# Side-chain changes in a minibinder against heptosyltransferase II

The target is lipopolysaccharide heptosyltransferase II from Pseudomonadota.

Target sequence: MKILVVGPSWVGDMVMAQSLFMSIKRQDPDAVIDVLAPNWSRPIIERMPEVNAALALPFDHGELKLKERKAFGLTLKASQYDQSILLPNSLKSALIPYWAGIPKRTGWRGEMRYGLLNDLRPLDKAEYPLMIQRFVALAYPKGRALSKVLPYPRLDISEESRQQALENHKLVVGDERRILALCPGAEFGESKRWPSEKFAKLAGKRIDQGWRVWLFGSANDNAVVSDIVSRLSEGQQAHCSNLAGKTSLAEAVDLLSLADAVISNDSGLMHIAAALNRPMVVPYGSTSPDFTPPLSDKVKVERLGLDCSPCFERECPLKHGDCMKKLRCEQIDTALGALLQEQSQEQSQEQSPEKGKAE

Starting binder sequence: MDEIVRILMAKGGNSKEIEEFRDDFADIMVKNDRKEGLDDLMVYQQMFILLKLFAKEKKLPVTESEFKEITNLLMKKFKKKKAQ

The predicted pose of the binder on its target:
Amino acid sequence: MKILVVGPSWVGDMVMAQSLFMSIKRQDPDAVIDVLAPNWSRPIIERMPEVNAALALPFDHGELKLKERKAFGLTLKASQYDQSILLPNSLKSALIPYWAGIPKRTGWRGEMRYGLLNDLRPLDKAEYPLMIQRFVALAYPKGRALSKVLPYPRLDISEESRQQALENHKLVVGDERRILALCPGAEFGESKRWPSEKFAKLAGKRIDQGWRVWLFGSANDNAVVSDIVSRLSEGQQAHCSNLAGKTSLAEAVDLLSLADAVISNDSGLMHIAAALNRPMVVPYGSTSPDFTPPLSDKVKVERLGLDCSPCFERECPLKHGDCMKKLRCEQIDTALGALLQEQSQEQSQEQSPEKGKAE
Amino acid sequence: MDEIVRILMAKGGNSKEIEEFRDDFADIMVKNDRKEGLDDLMVYQQMFILLKLFAKEKKLPVTESEFKEITNLLMKKFKKKKAQ
């Protein structure tokens, strides 16, 4: 069975889409899955063993370009896909599979996509509170009850690609220093950011305990990351690497896979770190993990739970920011310590599976 | 000049782009209706959404009442093309 998945437009959503691909392959190991998505997402898709090919969508997020979408869809007829599965809910995302002549076109109703989808499903958000449930449900017949156990994303890393990323950024690994990765940026707005002074306090403490710190982010995060670095002593800065705005997405994924622990705001990098199975602590304030939680057993979500939280606003509407400002560094560091202790106990049990242990 | 084109040109739209949108859109709706059997409300809703997306892409300051007016004109073109 040959399937075209129309992928989502955001990093975290693309990572979560792997749960659908895993579900398809579990039902049919011979299924061929191609993903049509923006070209920037190719490094994520290429790290998914379930995917045969990443096809570049030649249109930007805000573009309709109806004539060009038709021409592109017609070029896909020769590929003879049996089914398309549409992860975006937009009407325009249904046009290319429609013009590609794909006989089964599956998706939620979304923007009144009648006829453009012929396997169209009304969404009951109470039945599917998680985004991954909404994605995975599309792998099954209409109206089928969804399994309680869903596959969590797991990205594969090429050792060669990872080694190249280390060389490109002159990063040292394999010594006795463990690696703490900080992802202090936020795409939504400042209200999602745990304060830079608290990231810096945590970083400085861990460096003094013999860790290295790697700071991840886009070019838009340069100011936040620079502020974190500026709060460290000169001796602490010697064990801190500012990677914000300096890595490709591919390099960020590969390098993040080397982290012994991660502290991340709710962001695309949070979802990547979860899919890399990294121990992680995520401070939450203005948003909630209820729809798109970090999908891993090695993650601790930390929040104050104020009455105003979550508000889902870009800036605090009450002008205090307490949901993040009052979330103490000590609370985050305690959660991190607990995660690291759990990981050490798990590794010891894996190394000592002897029958005599029970006694 | 087509009334759809006149209205959108008055909002600053390019005539060739508007004509291409109008014609491609009508063709999509006729083919979709022939294949799937849509009622008029479903076609109207899809036309309205696509029109709003086009206006947003071209940064055309179209009012809600103008969206409804243009959608009704698109429906007339759809019904004419459907009869052919």

All structures here, and all judgments of whether a change strengthens, weakens or preserves binding, are computed rather than measured.

## Trial 1

With the starting binder as the template, what does E to K at position 57 do?

The calculation strongly disfavors it. In helix 3, binder E57 rests against target E63 and L64 and hydrogen-bonds to the backbone of L64 and K65. Lysine gives no reliable pose, perhaps because its side chain cannot accept hydrogen bonds.

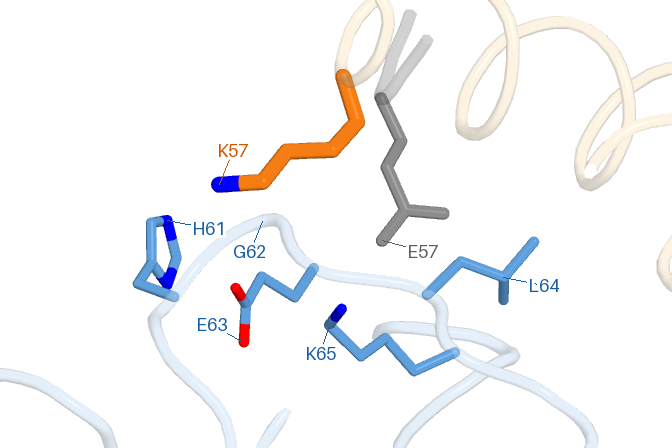
E to K at position 57, with the old side chain gray, the new one orange and target H61 through K65 blue. Here and below, any dashes link polar atoms that lie close in one sampled model; the discussion ignores those that don't recur across predictions.

## Trial 2

How does E to Y at position 57 compare with the template?

This too is heavily disfavored. Tyrosine cannot be placed with confidence, and its bulky ring and single hydroxyl are probably a poor substitute for a carboxylate against the target backbone.

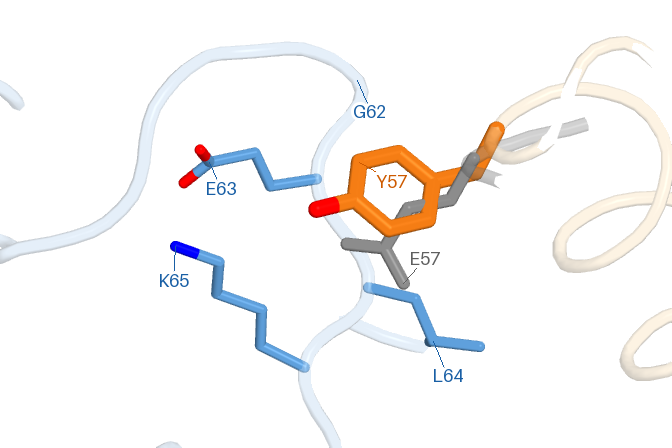
E to Y at position 57, beside target G62 through K65.

## Trial 3

What follows from Q to Y at position 46?

The change is disfavored. Binder Q46, in helix 3, touches target L91 and hydrogen-bonds to the backbone of M112 and Y114. The variant's pose is uncertain, but a rigid ring plausibly cannot reproduce the amide's bonding geometry.

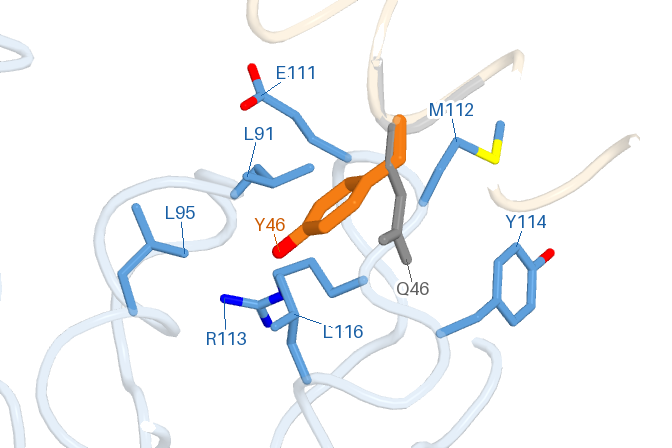
Q to Y at position 46, overlaid on the template's pose near target L91, M112 and Y114.

## Trial 4

How does E to W at position 57 fare?

The calculation disfavors tryptophan, and no dependable pose emerges. An indole offers surface for packing but no oxygen to accept hydrogen bonds, so glutamate's links to the target backbone are probably lost.

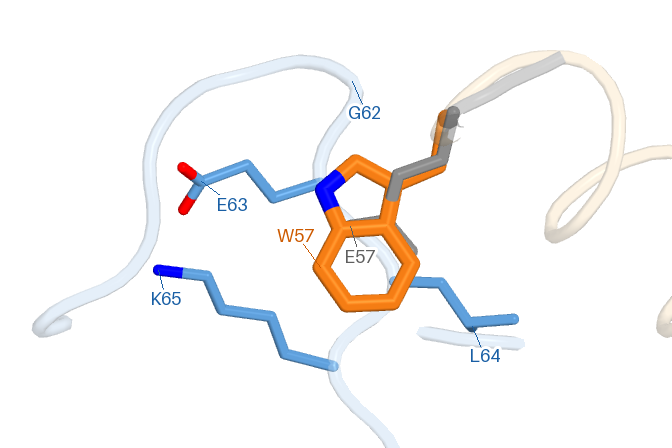
E to W at position 57, with target G62 through K65.

## Trial 5

What is the effect of I to M at position 28, in helix 2?

Predicted binding is about the same, and the template keeps I28. Isoleucine lies against target L66 and W99, whereas methionine meets L95 and W99, and binder D24 also loses contact with target L66. This hydrophobic patch seems to accept either nonpolar shape.

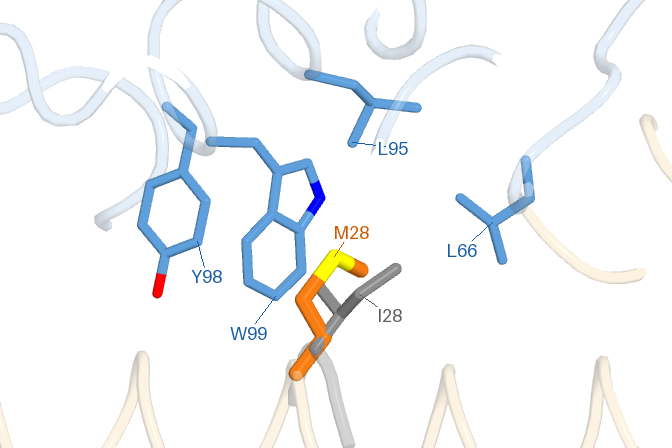
I to M at position 28, among target L66, L95, Y98 and W99.

## Trial 6

What happens with E to G at position 36?

The calculation is indifferent, so E36 stays. Glycine gives up this helix 2 residue's salt bridge to target R105 and its contact with G115. However, binder K35 no longer sits near the similarly charged R105, which may offset the loss.

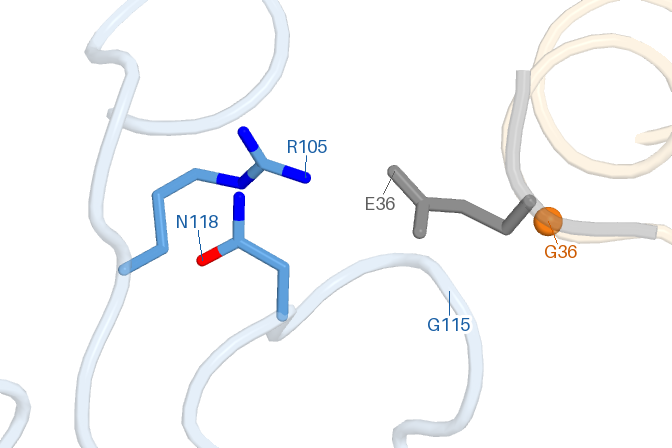
E to G at position 36, near target R105, G115 and N118.

## Trial 7

Does F to Y at position 25 alter predicted binding?

It makes little difference, and the template is unchanged. Either ring on helix 2 only grazes target L66, and the added hydroxyl finds no partner on the target.

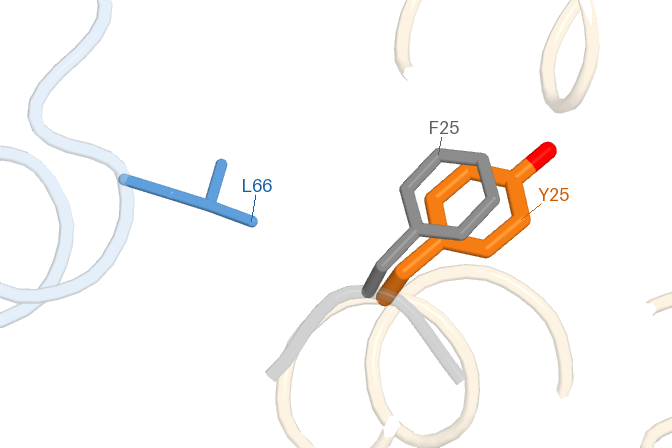
F to Y at position 25, with target L66.

## Trial 8

What comes of E to D at position 20?

It is neither favored nor disfavored, and E20 remains. The shorter acid on helix 2 loses the salt bridge to target K67 and scarcely reaches that residue. Binder D24 gains contact with the same lysine, possibly compensating.

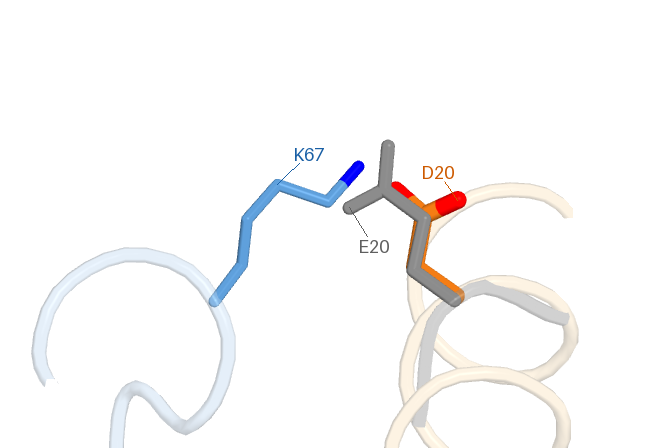
E to D at position 20, with target K67.

## Trial 9

And what of E to W at position 20?

Tryptophan is disfavored by the calculation and has no trustworthy pose. Since aspartate also gives up the salt bridge to target K67 at no evident cost, the likelier problem is the ring's bulk or the complete removal of negative charge.

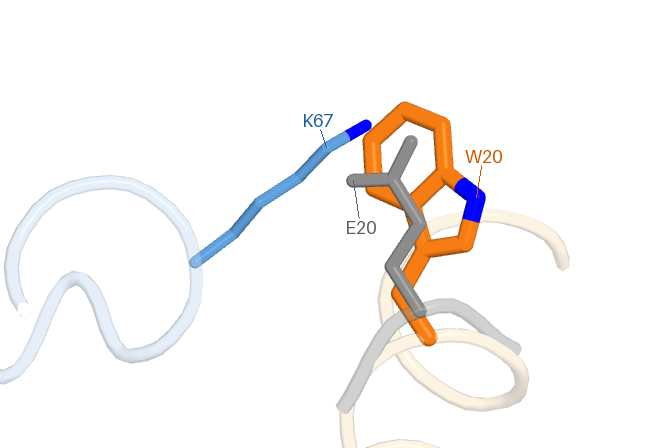
E to W at position 20, beside target K67.

## Trial 10

How does the design respond to I to R at position 49?

The calculation goes against it. Binder I49, in helix 3, nestles among target L91, E111 and M112. Arginine might in principle pair with E111, but no reliable pose supports that, suggesting that this spot suits compact nonpolar packing.

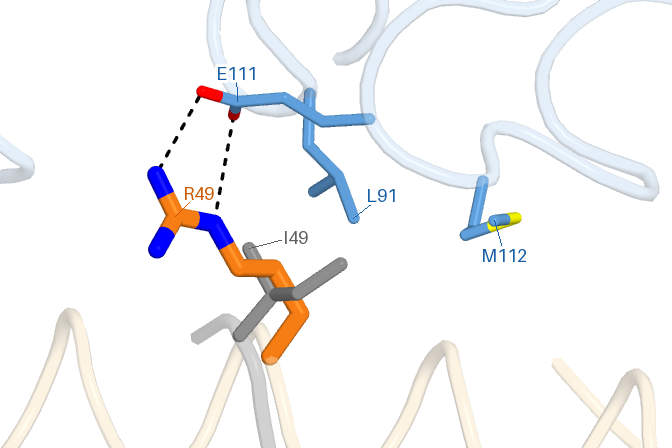
I to R at position 49, among target L91, E111 and M112.

## Trial 11

What does L to I at position 50 do?

The variant comes out level with the template, which retains L50. From helix 3, both isomers contact target L91, and isoleucine also reaches L64. An additional contact need not raise predicted affinity.

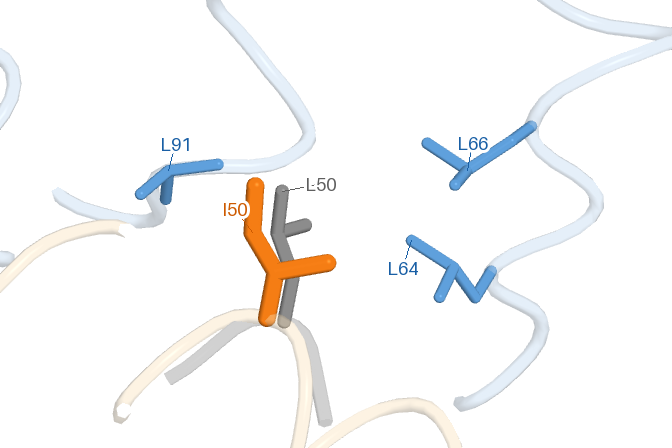
L to I at position 50, near target L64, L66 and L91.

## Trial 12

Where does E to F at position 57 leave the design?

It is disfavored, and its placement is uncertain. Phenylalanine's side chain cannot make glutamate's hydrogen bonds to target L64 and K65, which fits the idea that those bonds matter.

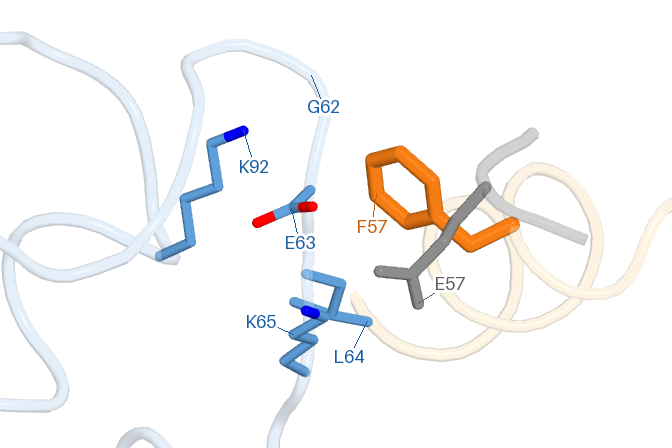
E to F at position 57, with target G62 through K65 and K92.

## Trial 13

What results from A to V at position 26, in helix 2?

The calculation favors it, and this variant becomes the template. Neither residue makes lasting contact with the target, so contacts at this position do not explain the result.

Nearby, binder D24 gains a salt bridge to target K70, and binder K31 no longer crowds that lysine with its own positive charge. Binder I28 exchanges target L66 for Y98, while binder N32 alters its hydrogen bond to Y98. Valine may act indirectly by adjusting how the helix sits.

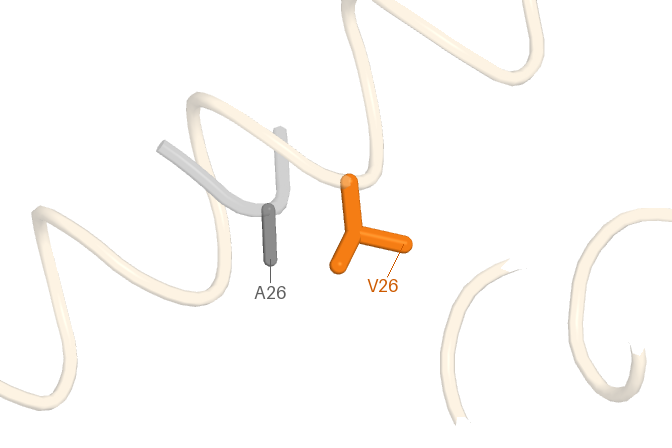
A to V at position 26, with no target residue close enough to draw.

## Trial 14

On the template carrying V26, how does D to I at position 24 fare?

It is strongly favored by the calculation and is carried into the template. The salt bridge from helix 2 to target K70 gives way to packing against L66, K67 and W99. Binder F21 also gains contact with target L64 and L66, although binder Q46 and E57 lose some packing.

A likely explanation is that isoleucine covers a largely nonpolar patch where a carboxylate is costly to bury, even with a lysine nearby.

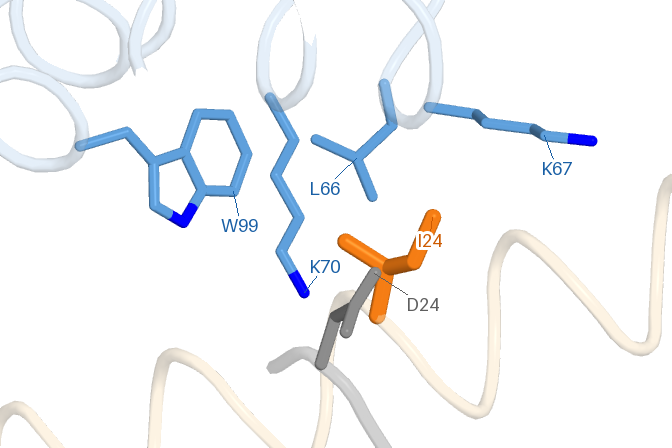
D to I at position 24, among target L66, K67, K70 and W99.

## Trial 15

What does E to I at position 57 do in this template?

The calculation disfavors it, so E57 stays. Isoleucine lies against target G62, E63 and L64 but lacks the hydrogen bonds to the backbone of L64 and K65. Elsewhere, binder F54 replaces F21 against target L64, and binder K31 again approaches target K70. As the other changes at position 57 suggest, packing seems unable to replace glutamate's bonds.

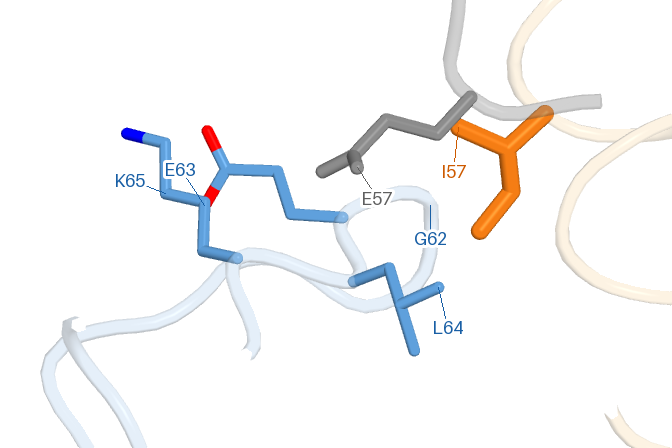
E to I at position 57, beside target G62 through K65.

## Trial 16

How does F to L at position 25 compare with the template?

Leucine is favored by the calculation and is kept. Like phenylalanine, it only brushes target L66. The differences lie elsewhere: binder E20 gains packing against target K67, binder L53 meets target L64, and binder E57 loses contact with target E63. Given that tyrosine is neutral in an earlier template, the smaller side chain may let the helices settle in a way that neither ring allows.

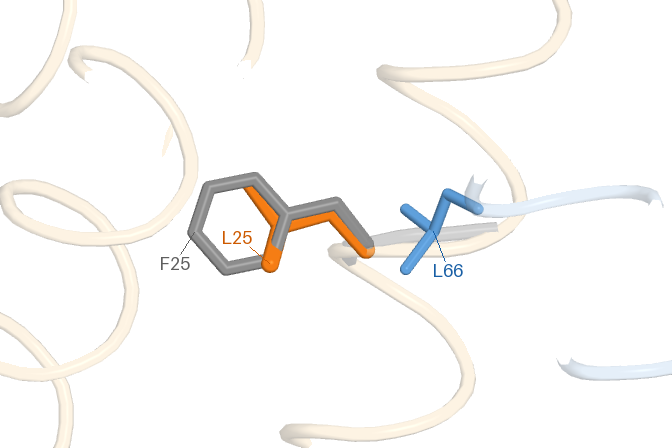
F to L at position 25, with target L66.

## What this target wants from a binder

The best design overall combines A to V at position 26, D to I at position 24 and F to L at position 25. The calculation strongly favors it over the start.

Final binder sequence: MDEIVRILMAKGGNSKEIEEFRDILVDIMVKNDRKEGLDDLMVYQQMFILLKLFAKEKKLPVTESEFKEITNLLMKKFKKKKAQ

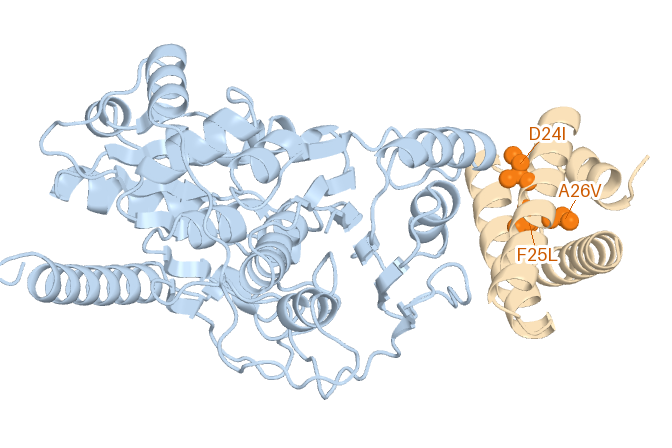
The whole final complex, with the target pale blue, the binder pale orange and the side chains that differ from the start as orange spheres.

Along binder helix 2, the predictions favor nonpolar side chains facing the target patch around L66 and W99: isoleucine rather than aspartate at position 24, supported by F21 and I28, with methionine tolerated at 28. Valine at 26 and leucine at 25 are also preferred, apparently for indirect reasons. Binder N32 hydrogen-bonds to target Y98 and Y114, and binder L38 and M42 cover Y114, though no trial varies these three.

Along helix 3, the predictions favor keeping polar groups that bond to the target's loop backbone: binder Q46 for target M112 and Y114, and especially binder E57 for target L64 and K65. Between them, aliphatic side chains at binder positions 49 and 50 suit target L91.

The binder's salt bridges from E20 and E36 each appear dispensable in the starting design. The changes to avoid, according to the calculation, are tryptophan at 20, tyrosine at 46, arginine at 49, and lysine, isoleucine or an aromatic residue at 57.